The binder covered a surface of the Bradyrhizobium ABM domain-containing protein made of a helical stretch and neighbouring strands. Two tryptophans and several aliphatic side chains gave this patch a hydrophobic character, while arginines supplied positive charge.

Target sequence: MNVYVSVTGFRPHRGITRLVRFWWHTLRAVRQARAASGNLRVALRPVNGIYHTLTVWTDEASMRAYVKSGAHRRAMIGFRDLGAGKTLGFVSDAEPSWDIAYARWQREARDV

The starting design was a minibinder of 90 residues that met this surface with its second and fourth helices.

Starting sequence: MTFEEVKEKLKKFEEAAEKGSDEALDKFVDVSEAAEKLVESSKDGAKSARQLMKIFYPAKERAGKAGNELAFKVALTGYVFAKIYLKEAQ

This is the structural model for those sequences.
Amino acid sequence: MNVYVSVTGFRPHRGITRLVRFWWHTLRAVRQARAASGNLRVALRPVNGIYHTLTVWTDEASMRAYVKSGAHRRAMIGFRDLGAGKTLGFVSDAEPSWDIAYARWQREARDV
Amino acid sequence: MTFEEVKEKLKKFEEAAEKGSDEALDKFVDVSEAAEKLVESSKDGAKSARQLMKIFYPAKERAGKAGNELAFKVALTGYVFAKIYLKEAQ
């Protein structure tokens, strides 16, 4: 059974106001992802000042529906002034470990 | 969701953060979700928001004294969220 994997990494700009806005959007988006149809996993992992969100889905269509949803859409709009991000999406034959997903993100992620 | 349940989840987060666990942020998502549910389900949202402020502020202070930058950042965020909820509830 194939799954669809989305990995985003975001480096927020310095400043307490930007940090709080970043976490406000991020926590709400994660809560909505956990509740979304087709979601299999949500994990947050910090690496050297970059905050990664790993989401795993039953199919790409489920992930795309989530991306268009309210909290995620508002988060993407709000992130423009909060920092810089890179994202990667791919099909996998099983849910990856974080180490595997991160290694792929490092090689293949593109600017958002 | 009860205030005691939020406190228990915060304790689990703090333990994970102290150990440097890769899963610490996942546990803080649990805290944040529980805190929002507490306020949303409360008949007195302002009281619940004040309760949350009273646990997040000391958590921020503990993390700062321990030099745990990640824990400090997310606990501070929790405090600010509770403060915003309080303003909206009044």
């Amino acid at each position: 059974m194939n799954v669809y994997v989305s990995v985003t990494g975001f480096r927020p700009h310095r400043g307490i106001t930007r940090l709080v806005r970043f976490w406000w959007h991020t926590l709400r988006a994660v809560r909505q992802a956990r509740a979304a149809s087709g979601n299999l996993r949500v994990a947050l992992r910090p690496v050297n000042g970059i905050y990664h969100t790993l989401t795993v889905w039953t199919d790409e269509a489920s992930m795309r529906a989530y991306v268009k949803s309210g909290a995620h859409r508002r988060a993407m709009i709000g992130f423009r002034d909060l920092g810089a991000g890179k994202t990667l999406g791919f099909v996998s034959d099983a849910e990856p470990s974080w180490d595997i997903a991160y290694a792929r993100w490092q090689r293949e992620a593109r600017d958002v | 969701m009860t205030f005691e349940e939020v406190k228990e989840k915060l304790k689990k987060f703090e333990e994970a953060a102290e150990k440097g666990s890769d899963e610490a942020l996942d546990k803080f998502v649990d805290v944040s979700e529980a805190a929002e549910k507490l306020v949303e389900s409360s008949k007195d949202g302002a009281k619940s928001a004040r309760q949350l402020m009273k646990i997040f502020y000391p958590a921020k202070e503990r993390a700062g004294k321990a030099g745990n930058e990640l824990a400090f950042k997310v606990a501070l965020t929790g405090y600010v969220f509770a403060k915003i909820y309080l303003k909206e509830a009044q």

Each variant was built on the best design so far, called the parent sequence, and compared with it. All structures and outcomes were computed predictions, not measurements.

## Variant 1: T77M

T77M lengthened a binder residue in helix 4 that rested against W23 of the target. With this substitution, predicted recognition of the target deteriorated sharply. No reliable binding arrangement emerged, so new contacts could not be assigned. The space beside W23 may have been too tight for methionine.

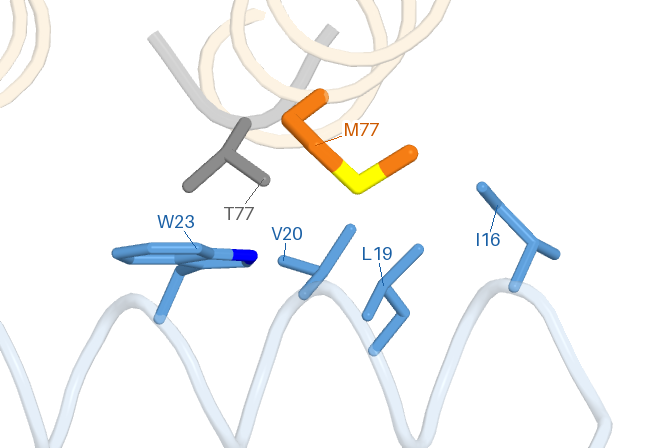
T77M near target I16, L19, V20 and W23, with the old side chain gray, the new one orange and target residues blue. Here and below, any dashes link polar atoms that lie close in one sampled model; the text counts only contacts that most of the models share.

## Variant 2: T77W

T77W placed a bulky indole where the same threonine met target W23. The modelled grip on the target loosened greatly, and again the binder could not be placed with confidence. Both a flexible and a rigid enlargement had fared badly, suggesting that this position needed a compact side chain.

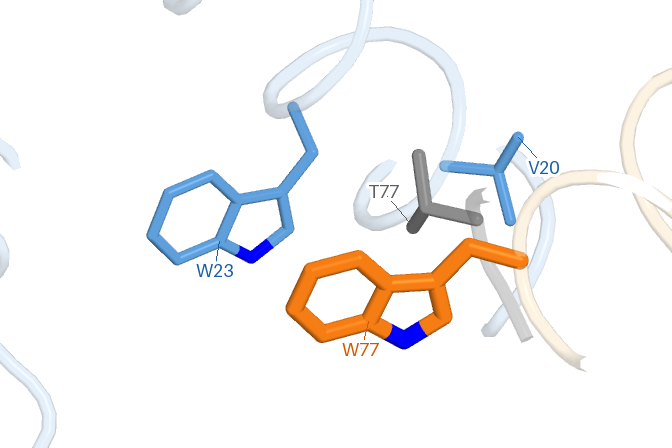
T77W with target residues V20 and W23.

## Variant 3: V80A

V80A trimmed a helix 4 valine that packed against target V20. The predicted verdict for binding was severe impairment. The complex was too uncertain to interpret, but alanine, two methyl groups smaller, probably could not maintain the hydrophobic contact.

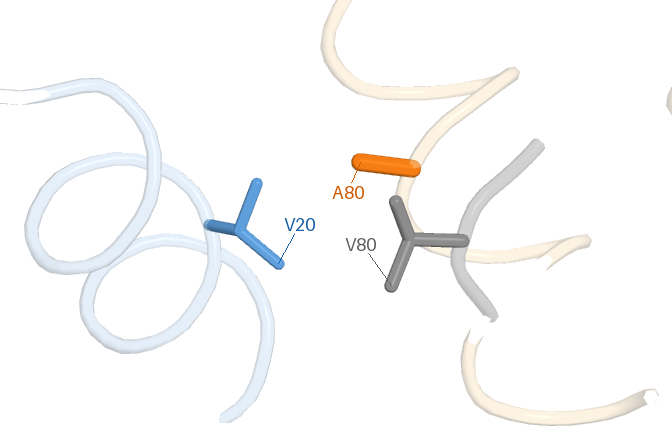
V80A beside target V20.

## Variant 4: D22P

D22P replaced an aspartate in the loop before helix 2, where it only grazed target L44 and R45. Compared with the parent sequence, it produced tighter predicted binding and was carried forward.

The backbone of P22 formed a hydrogen bond with R45. Farther away, binder F81 gained packing against target V20 and W23, and binder I84 against target W24. Replacing the aspartate may have let the loop settle differently and so seated helix 4 more closely.

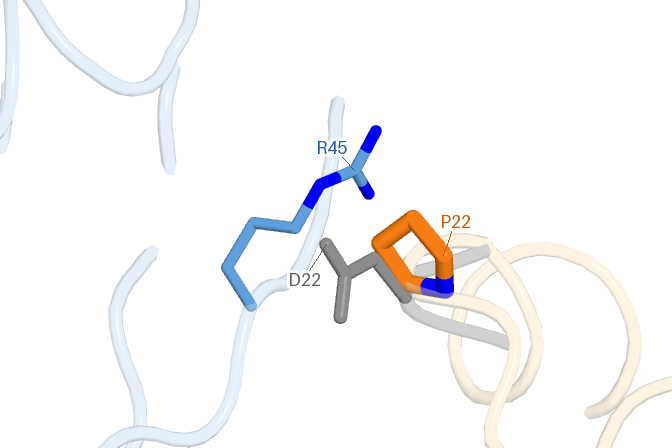
D22P next to target R45.

## Variant 5: D30T, L70F and F81Y

D30T removed the helix 2 carboxylate paired with target R34. In helix 4, L70F enlarged a residue that brushed target P46 and Y51, and F81Y added a hydroxyl to a ring lying against target V20, W23, W24 and L27. Together they were predicted to weaken binding greatly, and no dependable complex emerged. Losing a salt bridge or burying a hydroxyl could each have been costly, but the three effects could not be separated.

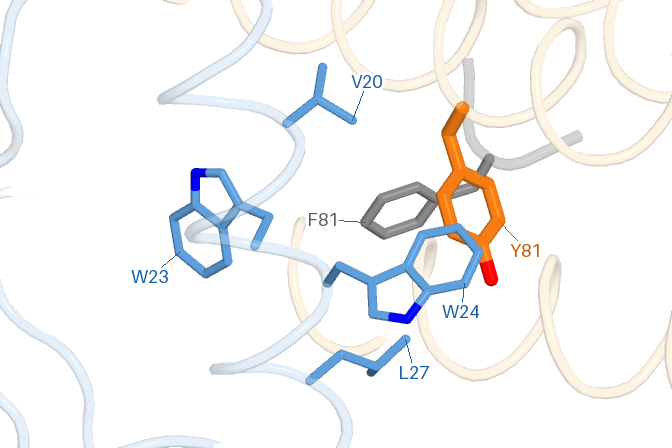
F81Y among target V20, W23, W24 and L27.

## Variant 6: F81W

F81W enlarged the binder ring that spanned target V20, W23, W24 and L27. When it was made, computed recognition deteriorated. W81 kept only the contact with W24, and binder Y85 lost its own packing on that tryptophan. The indole apparently fitted this surface less well despite its greater area.

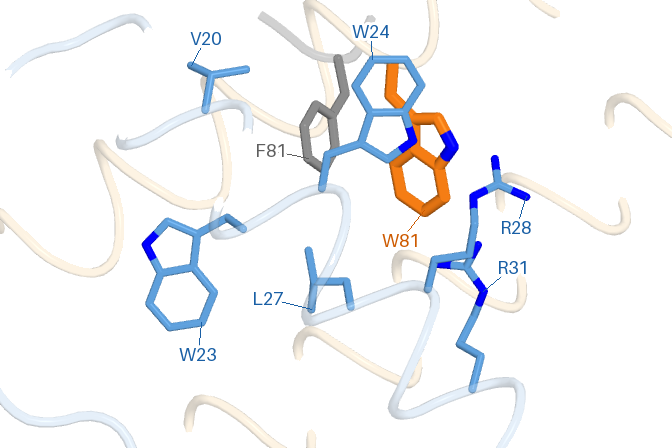
F81W with target V20, W23, W24, L27, R28 and R31.

## Variant 7: E23M

E23M removed a negative charge at the start of helix 2, in marginal contact with target R45. The variant's predicted grip loosened. Methionine likewise only skimmed R45. Binder F28 gained packing on target L27, but binder L25 lost target Y51, and binder F81 lost target W23 and L27. The glutamate may have helped orient the binder through its attraction to the arginine.

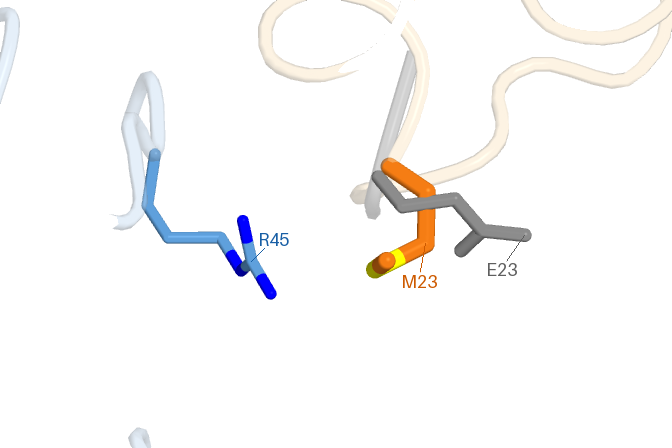
E23M beside target R45.

## Variant 8: K37D

K37D reversed the charge of a helix 2 residue that had no consistent contact with the target. The computed verdict was essentially no change, and the parent sequence was retained. D37 formed a salt bridge with target R31, and binder E23 gained one with target R45. Exposed ion pairs often barely repay the cost of displacing water, which may explain why these added so little.

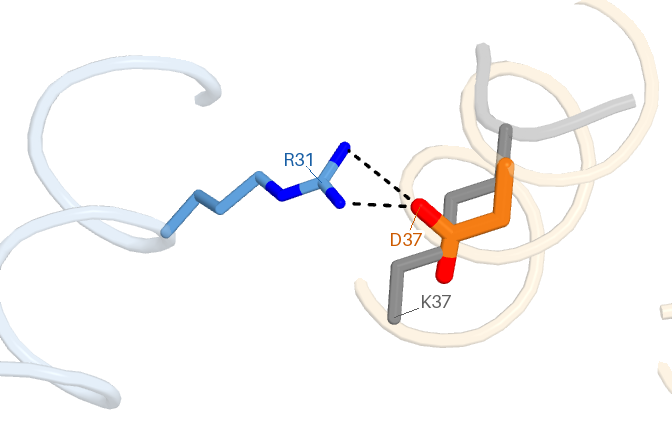
K37D with target R31.

## Variant 9: F81M

F81M put a flexible chain in place of the binder ring that touched target V20, W23, W24 and L27. Relative to the parent sequence, it produced far looser binding in the prediction. M81 packed only against W24, which binder Y85 no longer engaged, although binder F28 gained target L27. These losses resembled those of F81W, so the contacts did not explain the larger penalty.

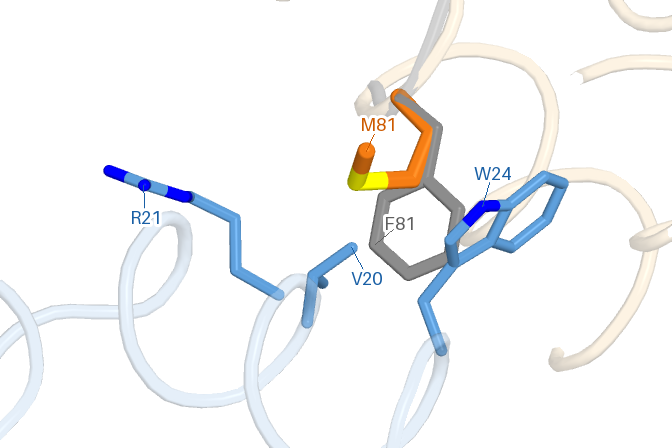
F81M near target V20, R21 and W24, with the old binder superimposed on the new pose.

## Variant 10: D26S

D26S shortened a helix 2 aspartate that packed against target A43, hydrogen-bonded to the backbone of L44 and formed a salt bridge with R45. The substitution was predicted to weaken binding.

Serine made only glancing contact with target R34 and V42. Binder V29 lost target L44 and binder E33 lost its bridge to R34, while binder F28 gained target L27. The carboxylate had probably fastened helix 2 to the target strand, a job for which serine lacked both reach and charge.

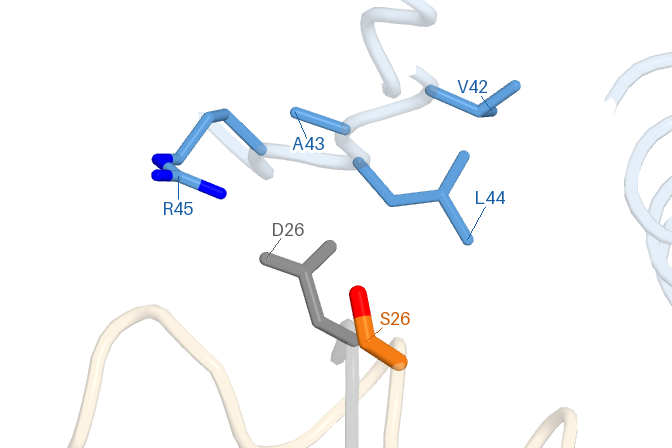
D26S alongside target V42, A43, L44 and R45.

## Variant 11: L25I

L25I moved the branch point of a helix 2 side chain nestled among target W23, L44, P46 and Y51. With this change, modelled recognition deteriorated. Isoleucine kept the other partners but lost P46, and binder V29 lost L44. Since the two residues are isomers, shape seemed to matter here beyond hydrophobicity.

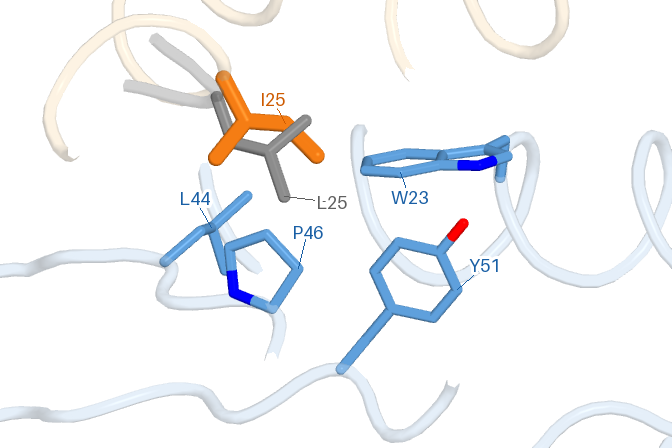
L25I among target W23, L44, P46 and Y51.

## Variant 12: V29S, L70Y and I84R

V29S put a hydroxyl where helix 2 met target L27, V30, R34 and L44. L70Y altered the light contact with target P46 and Y51, and I84R introduced charge where helix 4 lay against target W24. The predicted grip loosened drastically, leaving no trustworthy placement of the binder. Added polarity at hydrophobic contacts was a plausible cause, though no single substitution could be blamed.

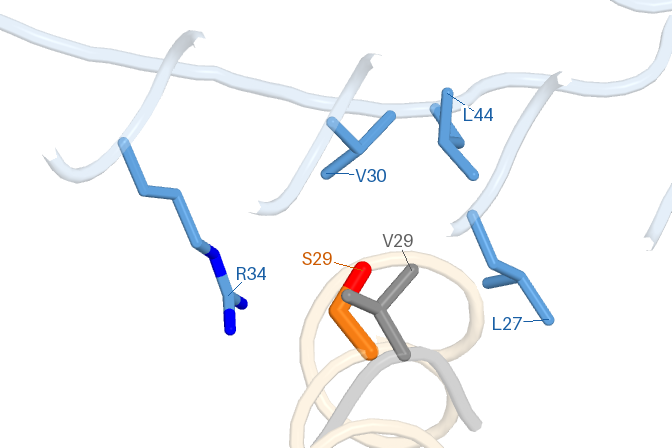
V29S with target L27, V30, R34 and L44, the variant superimposed on the earlier design's pose.

## Variant 13: V29H, L70W and F81M

V29H replaced the binder valine touching target L27, V30, R34 and L44, and L70W enlarged the leucine near target P46 and Y51. F81M removed the ring against target V20, W23, W24 and L27. The modelled verdict was severe impairment.

The binder sat differently, with H29 against target R28, R31 and Q32 and hydrogen-bonded to the last. W70 grazed target L27, and M81 met target R21 and W24. F81M had been very damaging alone, so the part played by the other two remained unclear.

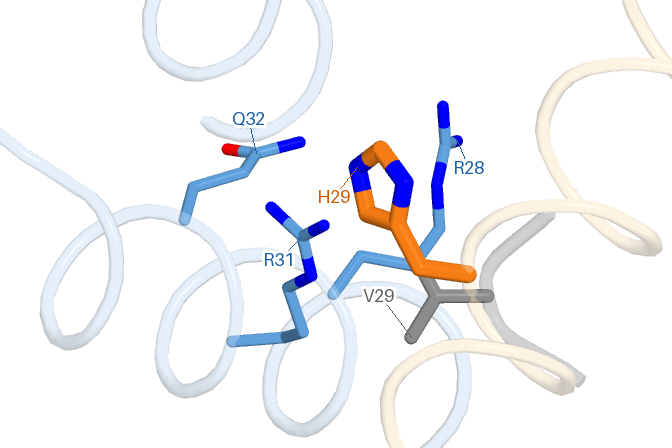
V29H near target R28, R31 and Q32, with the old binder superimposed on the new pose.

## Variant 14: L25F

L25F introduced an aromatic ring where the binder's leucine met target W23, L44, P46 and Y51. Compared with the parent sequence, it gave much looser predicted binding. Phenylalanine kept all those partners, while W23 gained contact with binder F28 and lost it with binder V74. These modest shifts did not account for so large a penalty, though the ring may have crowded a site suited to leucine.

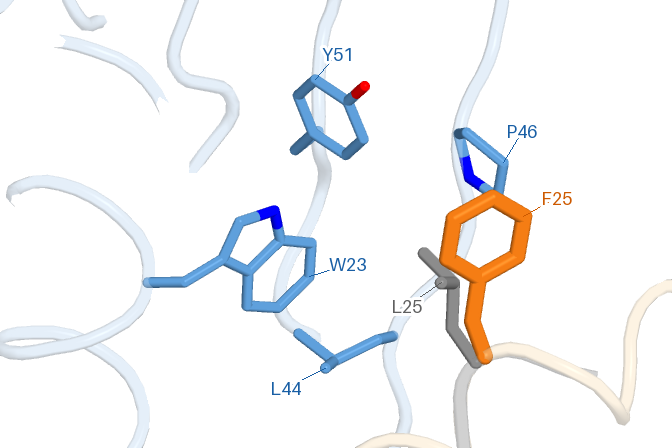
L25F among target W23, L44, P46 and Y51.

## Variant 15: A24I

A24I enlarged a helix 2 alanine that had no lasting contact with the target. It was predicted to strengthen binding greatly, and joined D22P in the parent sequence.

I24 itself only brushed target P46. Binder F28 gained packing on target W23, whereas binder V29 and E33 lost packing on target R34 and R31, respectively. Direct contacts offered little explanation for the size of the gain. The larger side chain may have adjusted how helix 2 sat within the binder.

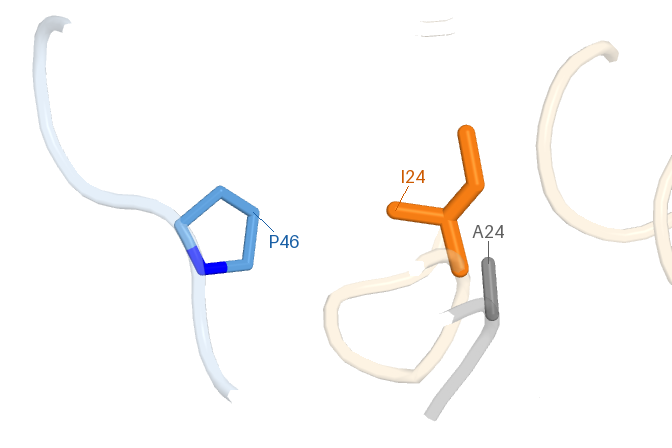
A24I near target P46.

## Variant 16: E33L, V74L and F81I

E33L removed a helix 2 salt bridge to target R34, V74L lengthened a helix 4 residue on target W23, and F81I replaced the ring against target V20, W23, W24 and L27. With all three made, predicted recognition improved, and the set was carried forward.

L33 packed against target L27 and R31, L74 stayed on W23, and I81 retained only W24. Binder L25 also gained target R45, and binder V29 gained target V30. An arginine's aliphatic stem can support a leucine, so added packing along helix 2 may have offset the narrower contact at position 81. No substitution could be credited individually, but in this combination an aromatic ring at 81 was dispensable.

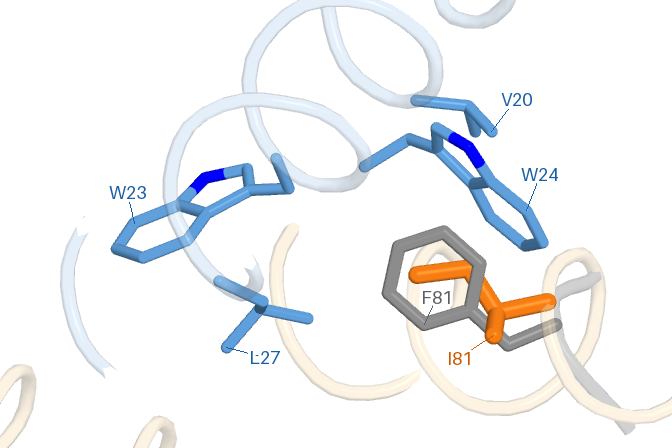
F81I with target V20, W23, W24 and L27.

## Variant 17: P22Y, L25Y and K73W

P22Y changed the loop residue that now lay lightly against target L44, R45 and P46. L25Y enlarged the leucine contacting those residues as well as W23 and Y51, and K73W replaced a helix 4 lysine on target L19. The computed grip loosened greatly.

Both tyrosines kept their predecessors' partners, and W73 reached target I16 as well as L19. However, binder V29 lost target V30, and binder L70 lost target Y51. The result for L25F made crowding at position 25 a reasonable suspect.

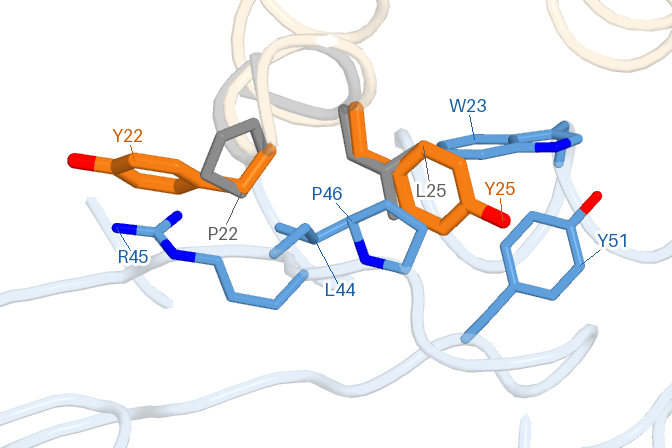
L25Y and P22Y with target W23, L44, R45, P46 and Y51.

## Variant 18: P22Y

P22Y alone replaced the binder proline that skimmed target L44, R45 and P46. The predicted verdict was no appreciable change, so the parent sequence stood. Y22 packed against R45. This tolerance pointed to L25Y, K73W or the combination as the source of the previous penalty. It also suggested that D22P had helped more by removing aspartate than through any special property of proline.

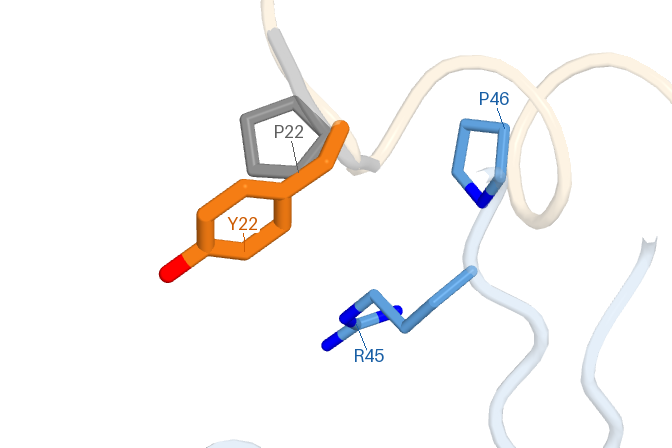
P22Y beside target R45 and P46.

## What the target asked of a binder

The best design overall was variant 16, carrying D22P, A24I, E33L, V74L and F81I. It ranked far above the starting design, and its interface was predicted with confidence.

Final sequence: MTFEEVKEKLKKFEEAAEKGSPEILDKFVDVSLAAEKLVESSKDGAKSARQLMKIFYPAKERAGKAGNELAFKLALTGYVIAKIYLKEAQ

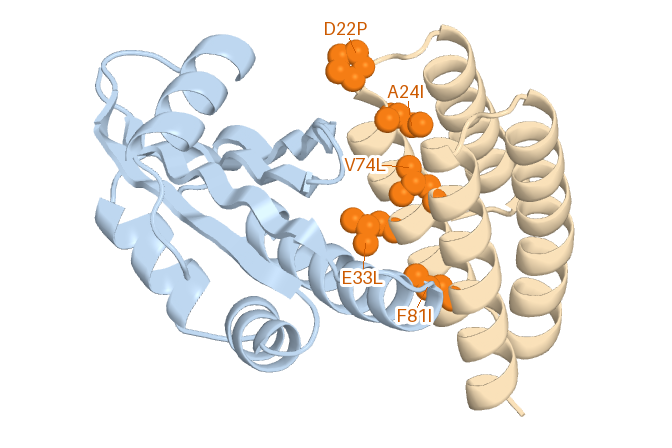
The final complex, with the target pale blue, the binder pale orange and side chains that differ from the start as orange spheres.

On helix 2, the predictions favored closely fitted hydrophobic residues flanked by acids. Leucine at binder position 25 suited the site around target W23, L44, P46 and Y51 better than isoleucine or an aromatic ring, and binder V29 and L33 extended the packing over target L27. Binder D26 engaged the target's L44 backbone and R45, while D30, E36 and E40 paired with arginines of the target helix. At the binder's margin, the predictions preferred isoleucine to alanine at 24, glutamate to methionine at 23, and proline or tyrosine at 22.

On helix 4, they favored a compact threonine at 77 and a valine at 80 against target V20, with L74 on target W23 and I81, I84 and Y85 on target W24. Position 81 accepted phenylalanine, or isoleucine alongside E33L and V74L, but fared poorly with tryptophan or methionine. The changes to avoid, by these predictions, were extra bulk at 25 or 77, shortening at 26 or 80, and combinations that put polar groups into the hydrophobic contacts.